The target was a bacterial methylmalonyl-CoA epimerase.

Target sequence: MVKKVDHIAIAVKDIEQATTFYKQLGLDVSAVEEVPDQKVRVAFIPIGETHIELVEPMSKDSPISAFLEKRGEGLHHICLETDQIDHTVEHLQEQGVRMIDKSPRTGSRQTRIAFVHPKANAGVLTELVEHPDDKQSH

Starting minibinder sequence: GDEDEDSEDDKEELRAIKRLKALLEEEEDPFYLAQLLFIALKYMRRVRNKKLKKILEKMYEKFKKRLKKKEKRKKKKKKKK

This is the structural model for those sequences.
């Protein structure tokens, strides 16, 4: 079942400026990384077992730019960790929850992920993630 | 092994692409359309099958253009008071 918040992603217009608040809190902020395949620049702010992601569009044709035009800066999505993503996704579908992904898909770093439609959660895009275990199968 | 698991993974990927396309086709709100396009882009990196990746790329470009058209229409709406 769901165990914790894995991360919170915040869409920002100026990532260097946005990191200021977190540095003022005394938090470690990663170097800004470009992710061209996603058309974004990102910075990570670890907090305990979770982290905050700051996400800035690289160009006007990034979906993050369109998000910013409609909503402004703010919460883009939350990610919740489950230890049983197949069961979690199936259960949500049985409850009539509108899923973007009806079955888990491969995420980064060998994770398995599934997205819940934002209309199912008050307009908030919700990601489910299962982290890999010791998986040296056969 | 010479299992054909890549073929089953391709079927799963195709179903997921079709699902995302259906969601994009029915979405009229630019806010939600932008979020669905974010997911399309996220998965585009992960799709290994060359044909499926092209399908996803075409879908992404089509709906990105639709999003831009919806934004233009909203800007052309006069401020009615």

All structures and binding outcomes described here are computational predictions, and none was measured experimentally.

## Candidate 1: D6E and R46E

The first candidate carried D6E and R46E. In the binder's first helix, Asp6 had no persistent partner, while Arg46, in the second, rested against the target's Ser108. The candidate was expected to bind about as well as the starting design, which remained the incumbent. Glu6 stayed free, Glu46 only grazed the target's Arg105 to Gly107, and binder Glu13 lost its salt bridge to Arg105. These contacts were apparently peripheral.

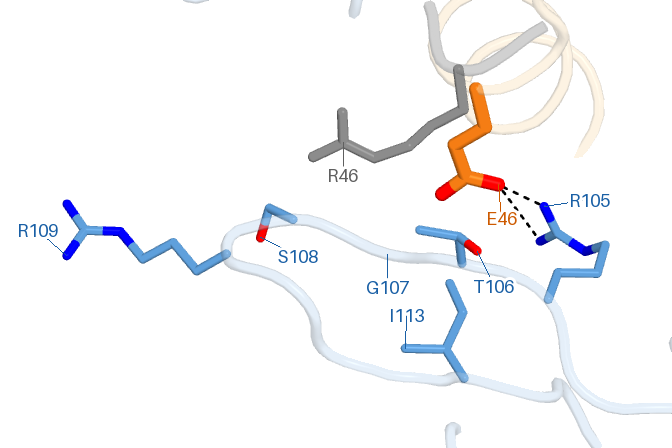
R46E near target Arg105 to Ser108, with the old side chain gray, the new one orange and target residues blue. Only one of the repeated predictions is pictured each time, with dashes for its possible hydrogen bonds; the text goes by what most predictions agree on, which may be fewer bonds.

## Candidate 2: E13Y and L36W

E13Y replaced the binder's salt-bridge partner for target Arg105, and L36W enlarged a second-helix leucine that touched target Ile100. A weaker binder was predicted, and the pair was discarded. Tyr13 lay against Arg105 without pairing charges, and Trp36 extended to the target's His117 and Pro118. Binder Glu27 and Gln35 lost contacts nearby, suggesting that the bulky indole displaced its neighbours.

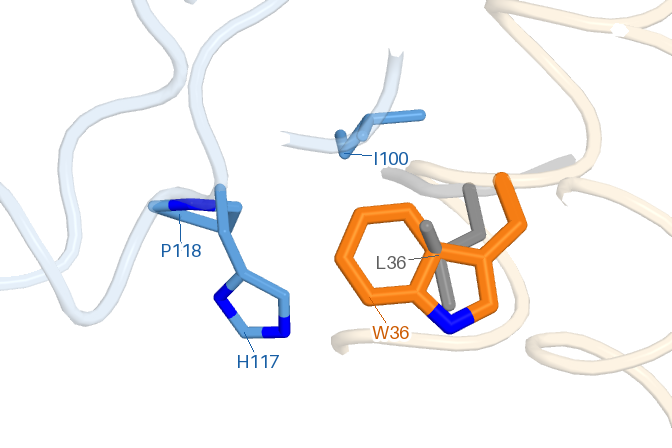
L36W beside target Ile100, His117 and Pro118.

## Candidate 3: R46D and Y60N

R46D reversed the charge beside target Ser108. Y60N removed a third-helix ring that covered the target's Lys39 and Pro63 and hydrogen-bonded to the Asp61 backbone. This candidate was expected to be a weaker binder than the incumbent. Asp46 took over the Arg105 salt bridge from binder Glu13, but Asn60 kept no lasting contact. Since an acid at position 46 had already been tolerated, losing the ring was the likelier cause.

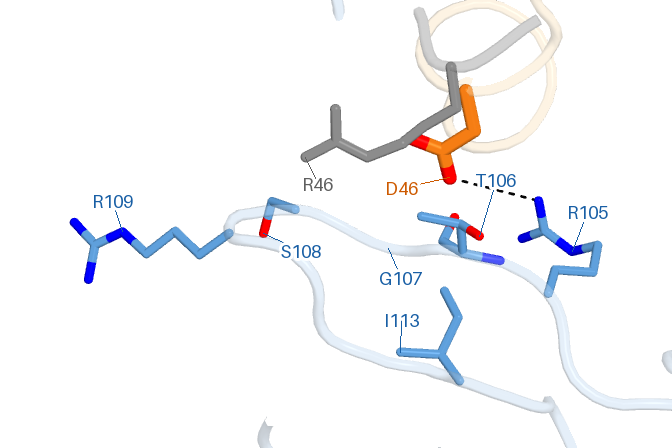
R46D near target Arg105 and Ser108.

## Candidate 4: E12T, L23Q and L41Y

E12T altered a binder residue with no regular partner, L23Q a leucine against target Ile100, and L41Y a leucine against the target's Gln38, Lys39 and Pro63. Together they gave a design expected to bind more weakly. Thr12 brushed target Ser103, Gln23 hydrogen-bonded to the Ile100 backbone, and Tyr41 kept the leucine's neighbours while its hydrogen bond moved from Gln38 to Asp37. Binder Leu37 and Tyr60 each lost a contact, so crowding by the new ring may have contributed, as may lost nonpolar cover over Ile100.

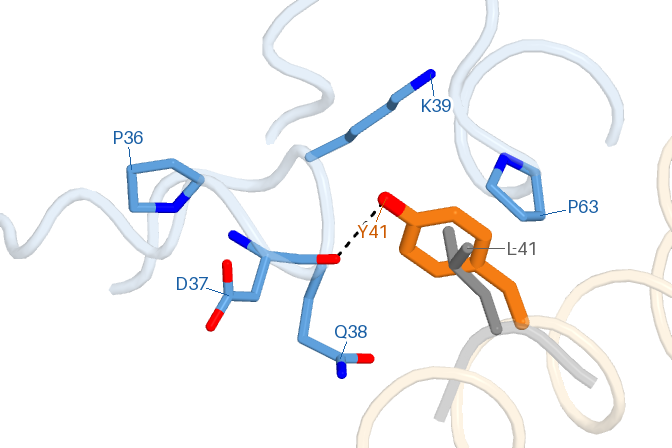
L41Y among target Asp37, Gln38, Lys39 and Pro63.

## Candidate 5: E13D and Q35M

E13D shortened the binder's acid opposite target Arg105, and Q35M changed a second-helix glutamine touching the target's Phe67 and Pro118. Predicted binding was essentially unchanged, and the incumbent stayed. Asp13 preserved the salt bridge, while Met35 kept both neighbours and added target Leu125. The site seemed to accept a nonpolar chain without rewarding it.

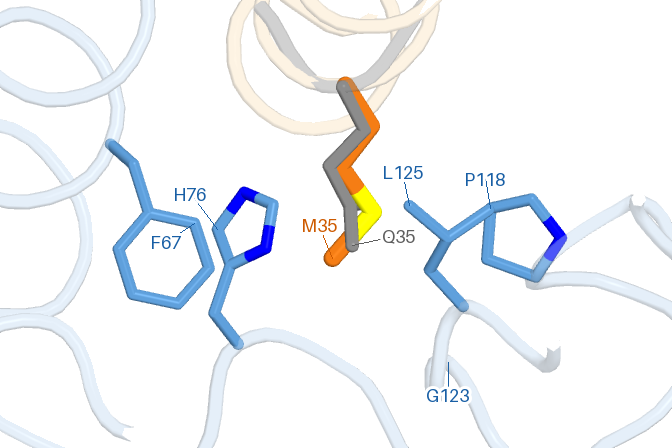
Q35M beside target Phe67, Pro118 and Leu125.

## Candidate 6: E27P and L37I

Glu27, in the loop preceding the binder's second helix, formed a salt bridge with target Lys119, and Leu37 lay against target Pro63. With E27P and L37I, the design was expected to be a much weaker binder. The complex could not be modelled reliably, leaving no contacts to interpret. Proline restricts a backbone and β-branched isoleucine suits helices less well than leucine, so either could have disturbed the binding helix.

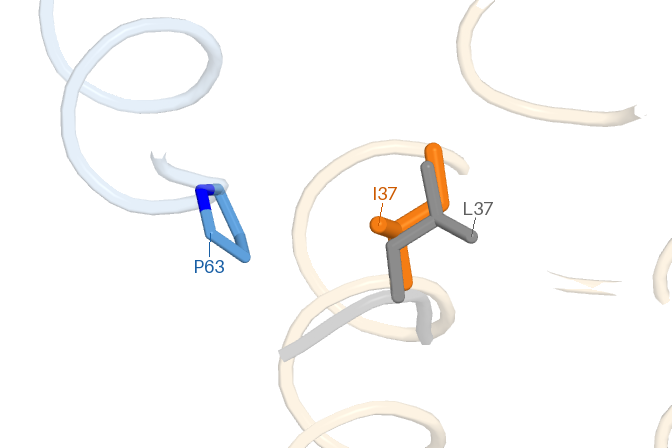
L37I with target Pro63.

## Candidate 7: R19Y, E27I and Y32W

R19Y replaced a first-helix arginine that hydrogen-bonded to the target's Met99 backbone and sat near the like-charged Lys102. E27I removed the partner of target Lys119, and Y32W enlarged a ring against Pro118 and Lys119. The result was expected to be a weaker binder. Tyr19 retained the hydrogen bond, Ile27 scarcely reached target His117, and Trp32 added contact with that histidine. The salt bridge vanished and neighbouring contacts shifted, but no single cause stood out.

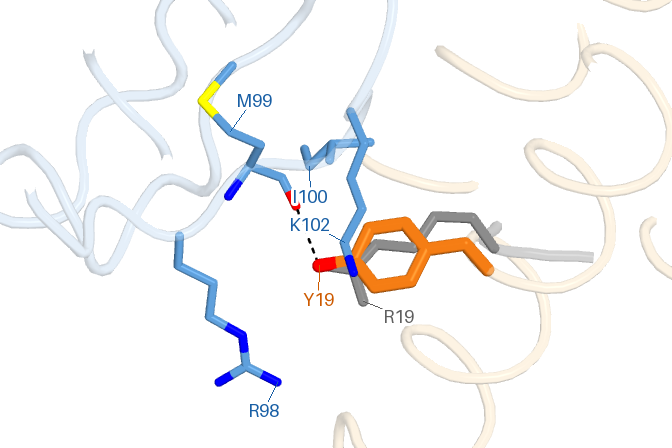
R19Y beside target Met99, Ile100 and Lys102.

## Candidate 8: P30R, L36E and Y43F

All three substitutions fell in the binder's second helix. P30R changed a proline touching target Lys70, L36E the leucine against Ile100, and Y43F a tyrosine that hydrogen-bonded to Asp101 and contacted Arg105 and Phe115. Far weaker binding was predicted, with no dependable placement on the target. Burying a carboxylate against the nonpolar Ile100 was a plausible cause, although it was not isolated.

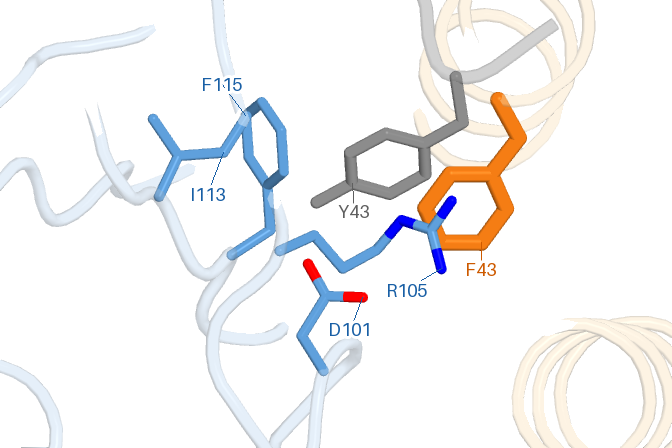
Y43F with target Asp101, Arg105 and Phe115.

## Candidate 9: E26W, I39F and K74D

E26W changed a binder residue lacking stable contacts, and K74D a third-helix lysine near target Lys70. I39F enlarged a second-helix residue nestled among the target's Ile100, Phe115 and Leu125. This combination was expected to be a considerably weaker binder. Neither Trp26 nor Asp74 engaged the target. Phe39 lost Leu125, and binder Leu41 and Tyr43 lost their original hydrogen bonds, suggesting that the ring was too large for this hydrophobic patch.

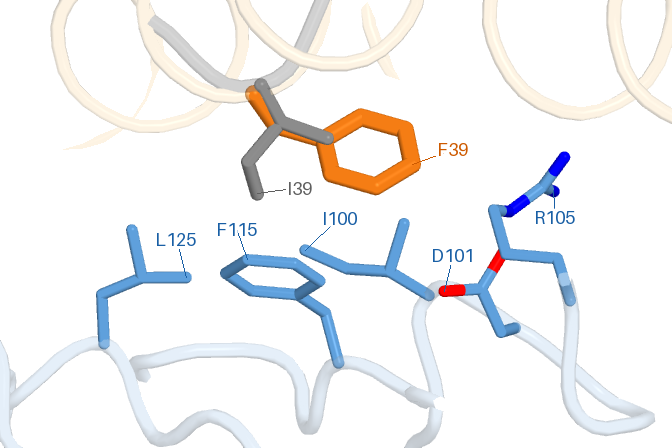
I39F among target Ile100, Phe115 and Leu125.

## Candidate 10: L37I and Y43I

L37I returned at the contact with target Pro63, now joined by Y43I at the tyrosine facing the target's Asp101, Arg105 and Phe115. The candidate was expected to bind far more weakly than the incumbent, still the starting design. Ile37 touched Pro63, but binder Tyr60 no longer did, and Ile43 retained only Arg105. Both candidates containing L37I had suffered large predicted losses, casting suspicion on β-branching there, though it was never tested alone.

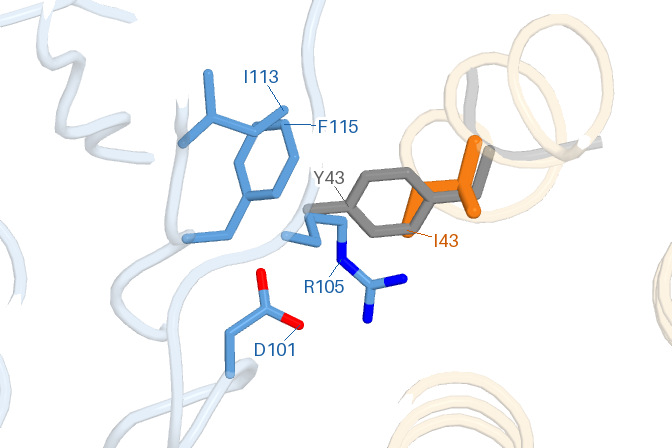
Y43I with target Asp101, Arg105 and Phe115.

## Candidate 11: A16N and F31V

A16N changed a first-helix alanine against target Arg105, and F31V shrank a second-helix ring touching the target's Phe67, Lys70 and Arg71. This design was expected to be a stronger binder and became the incumbent. Both new residues kept their predecessors' partners. Binder Gln35 gained a hydrogen bond to the target's His76 backbone, and Glu27 exchanged its Lys119 salt bridge for a hydrogen bond to His117. The smaller valine may have let the helix settle differently, but the substitutions' contributions could not be separated.

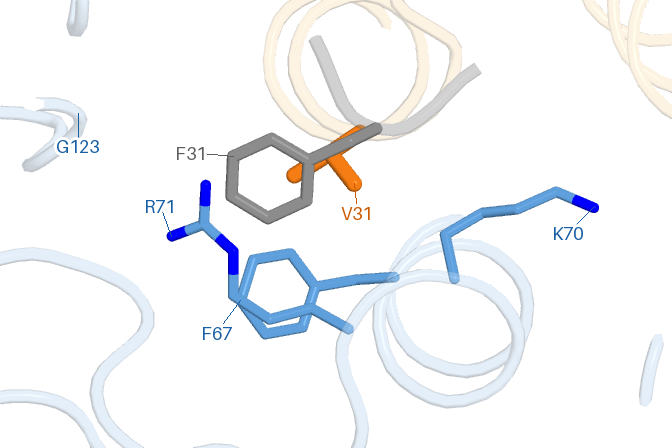
F31V beside target Phe67, Lys70 and Arg71.

## Candidate 12: Y32L and E71A

In the new incumbent, Tyr32 contacted the target's His117, Pro118, Lys119 and Gly123, while third-helix Glu71 touched Lys70 near the like-charged Glu69. Y32L and E71A left expected binding about the same and were not retained. Leu32 held only Pro118, and Ala71 made glancing contact with Lys70. Relief of repulsion may have offset the lost packing, or neither position mattered greatly.

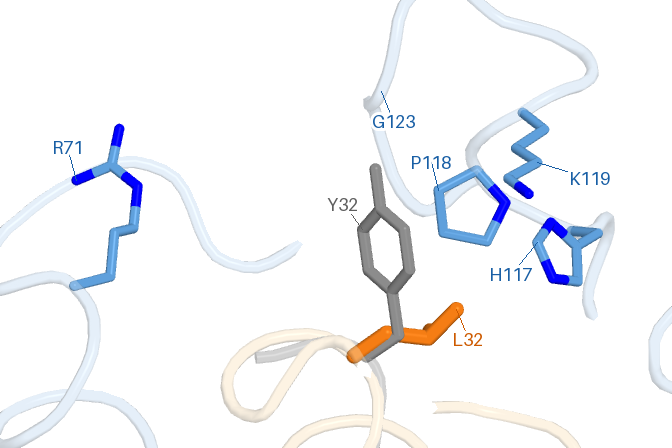
Y32L near target His117, Pro118, Lys119 and Gly123.

## Candidate 13: E12I, R19N and A34S

E12I replaced a glutamate now hydrogen-bonded to target Ser103. R19N changed the arginine bonded to the target's Met99 and Ile100 backbones beside Lys102, and A34S an alanine against Ala66 and Phe67. A stronger binder was predicted, and all three were carried forward. Ile12 rested on Ser103, Ser34 kept its neighbours, and Asn19 preserved both hydrogen bonds without a positive charge. Binder Arg15 and Asn16 gained hydrogen bonds to Ser103 and the Lys102 backbone, respectively. Reduced repulsion and a closer fit along this target loop probably helped.

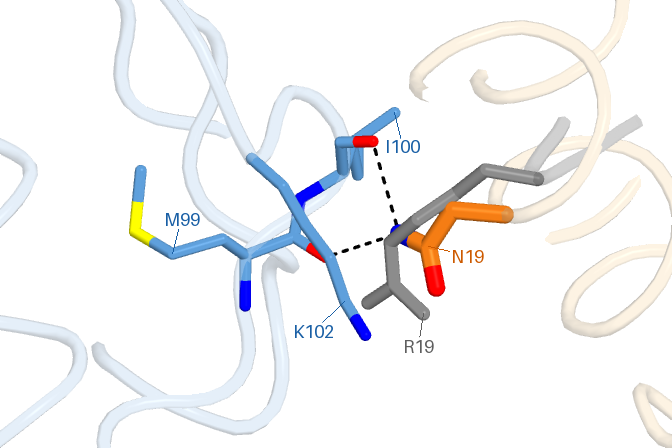
R19N beside target Met99, Ile100 and Lys102.

## Candidate 14: D9R and K78E

D9R and K78E reversed charges near opposite ends of the binder, where neither residue had a consistent target partner. The candidate was expected to be neither a stronger nor a weaker binder, so the incumbent stood. Arg9 and Glu78 also remained unengaged, which presumably explained the indifference.

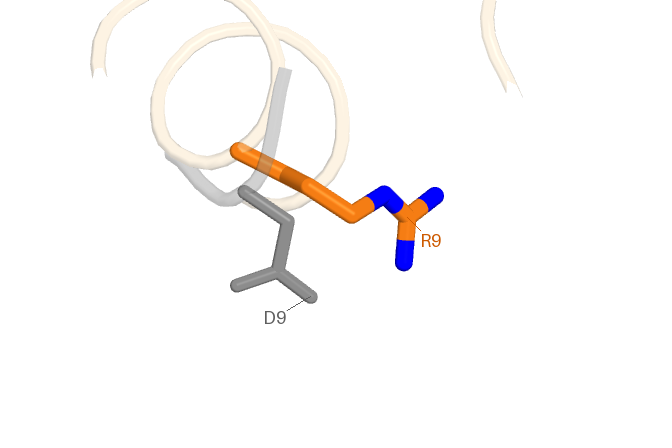
D9R, with no target residue near enough to be drawn.

## Candidate 15: Q35M and Y60F

Q35M was revisited now that binder Gln35 touched the target's Phe67, His76 and Leu125 and hydrogen-bonded to the His76 backbone. Y60F removed the hydroxyl from the ring against target Lys39 and Pro63. Expected binding hardly moved, and neither substitution was kept. Met35 traded His76 for Pro118, and Phe60 preserved both contacts. Considered alongside Y60N, this suggested that the ring mattered more than its hydroxyl.

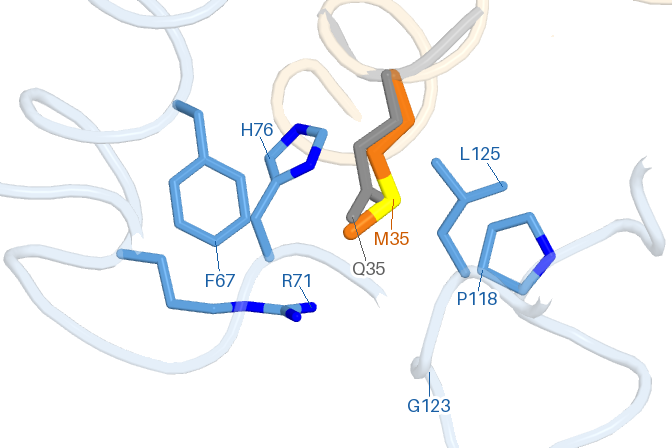
Q35M among target Phe67, His76, Pro118 and Leu125.

## Candidate 16: I12G, I39V, Y43A and E71M

I12G removed the side chain against target Ser103, and I39V trimmed the one among Ile100, Phe115 and Leu125. Y43A deleted the ring that touched target Arg105 and hydrogen-bonded to Asp101, while E71M neutralised the acid near Glu69. The candidate was expected to be a stronger binder and replaced the incumbent.

Gly12 and Ala43 made only marginal contact, but Val39 kept all three partners and binder Phe38 gained Phe115 and Leu125. Met71 spread across the target's Ala66, Glu69 and Lys70. Reduced bulk may have let Phe38 seat more fully, with methionine replacing repulsion by packing, although no substitution could be credited alone. Tyr43 was evidently dispensable here, so losing its hydrogen bond was unlikely to explain candidates 8 and 10 by itself.

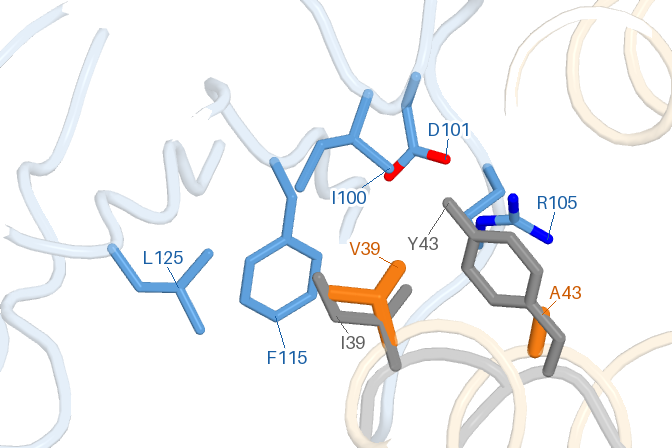
I39V and Y43A near target Ile100, Asp101, Arg105, Phe115 and Leu125.

## Candidate 17: G12L, Q35E, L41A and R46Y

G12L restored a side chain near target Ser103, and Q35E charged the glutamine against Phe67, His76 and Leu125. L41A shortened the leucine touching the target's Gln38, Lys39 and Pro63, and R46Y replaced an arginine now beside Gly107. This design was expected to be a comparable binder and was not adopted. Leu12 met Ser103, Glu35 exchanged His76 for a salt bridge with target Arg71, and Tyr46 covered Thr106 to Ser108. Ala41 lost its contacts, so gains and losses may have cancelled.

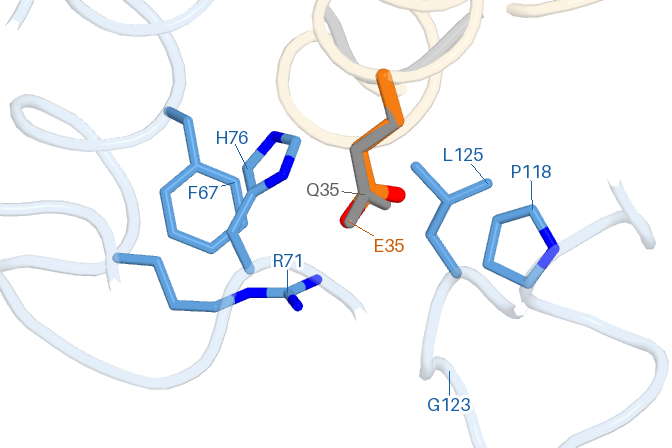
Q35E near target Phe67, Arg71, His76 and Leu125.

## The resulting design and the target's preferences

Candidate 16 was the best design overall, with a confidently modelled interface, and was expected to be a much stronger binder than the starting design. It carried E12G, A16N, R19N, F31V, A34S, I39V, Y43A and E71M.

Final sequence: GDEDEDSEDDKGELRNIKNLKALLEEEEDPVYLSQLLFVALKAMRRVRNKKLKKILEKMYEKFKKRLKKKMKRKKKKKKKK

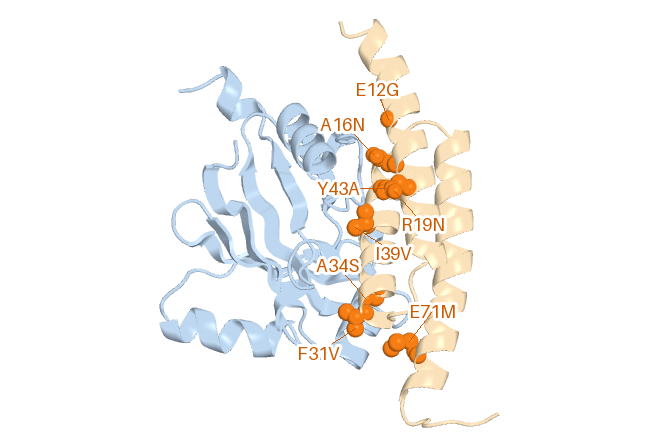
The final complex, with the target pale blue, the binder pale orange and side chains differing from the start as orange spheres.

The predictions favored a second helix presenting nonpolar side chains of carefully limited size. Binder Phe38, never substituted, contacted the target's Ile64, His76, His77, Phe115 and Leu125. Around it, the preferred designs had valine at position 39, leucine at 36 against target Ile100, leucine at 37 against Pro63, valine at 31 against Phe67, and a small residue at 43.

In the first helix, Leu23 covered target Ile100, and neutral asparagines at 16 and 19 suited the backbone of the target's Met99 to Ser103 loop. In the third, the predictions favored an aromatic ring at 60 against target Pro63 and methionine at 71 beside Glu69. Binder positions 12, 35 and 46 tolerated varied chemistry, and charge changes away from the interface made no evident difference.

The predictions disfavored designs with larger aromatics at binder positions 32, 36, 39 or 41, an acid at 36, isoleucine at 37, proline at 27 or asparagine at 60. Because every candidate combined substitutions, each of these preferences remained an inference.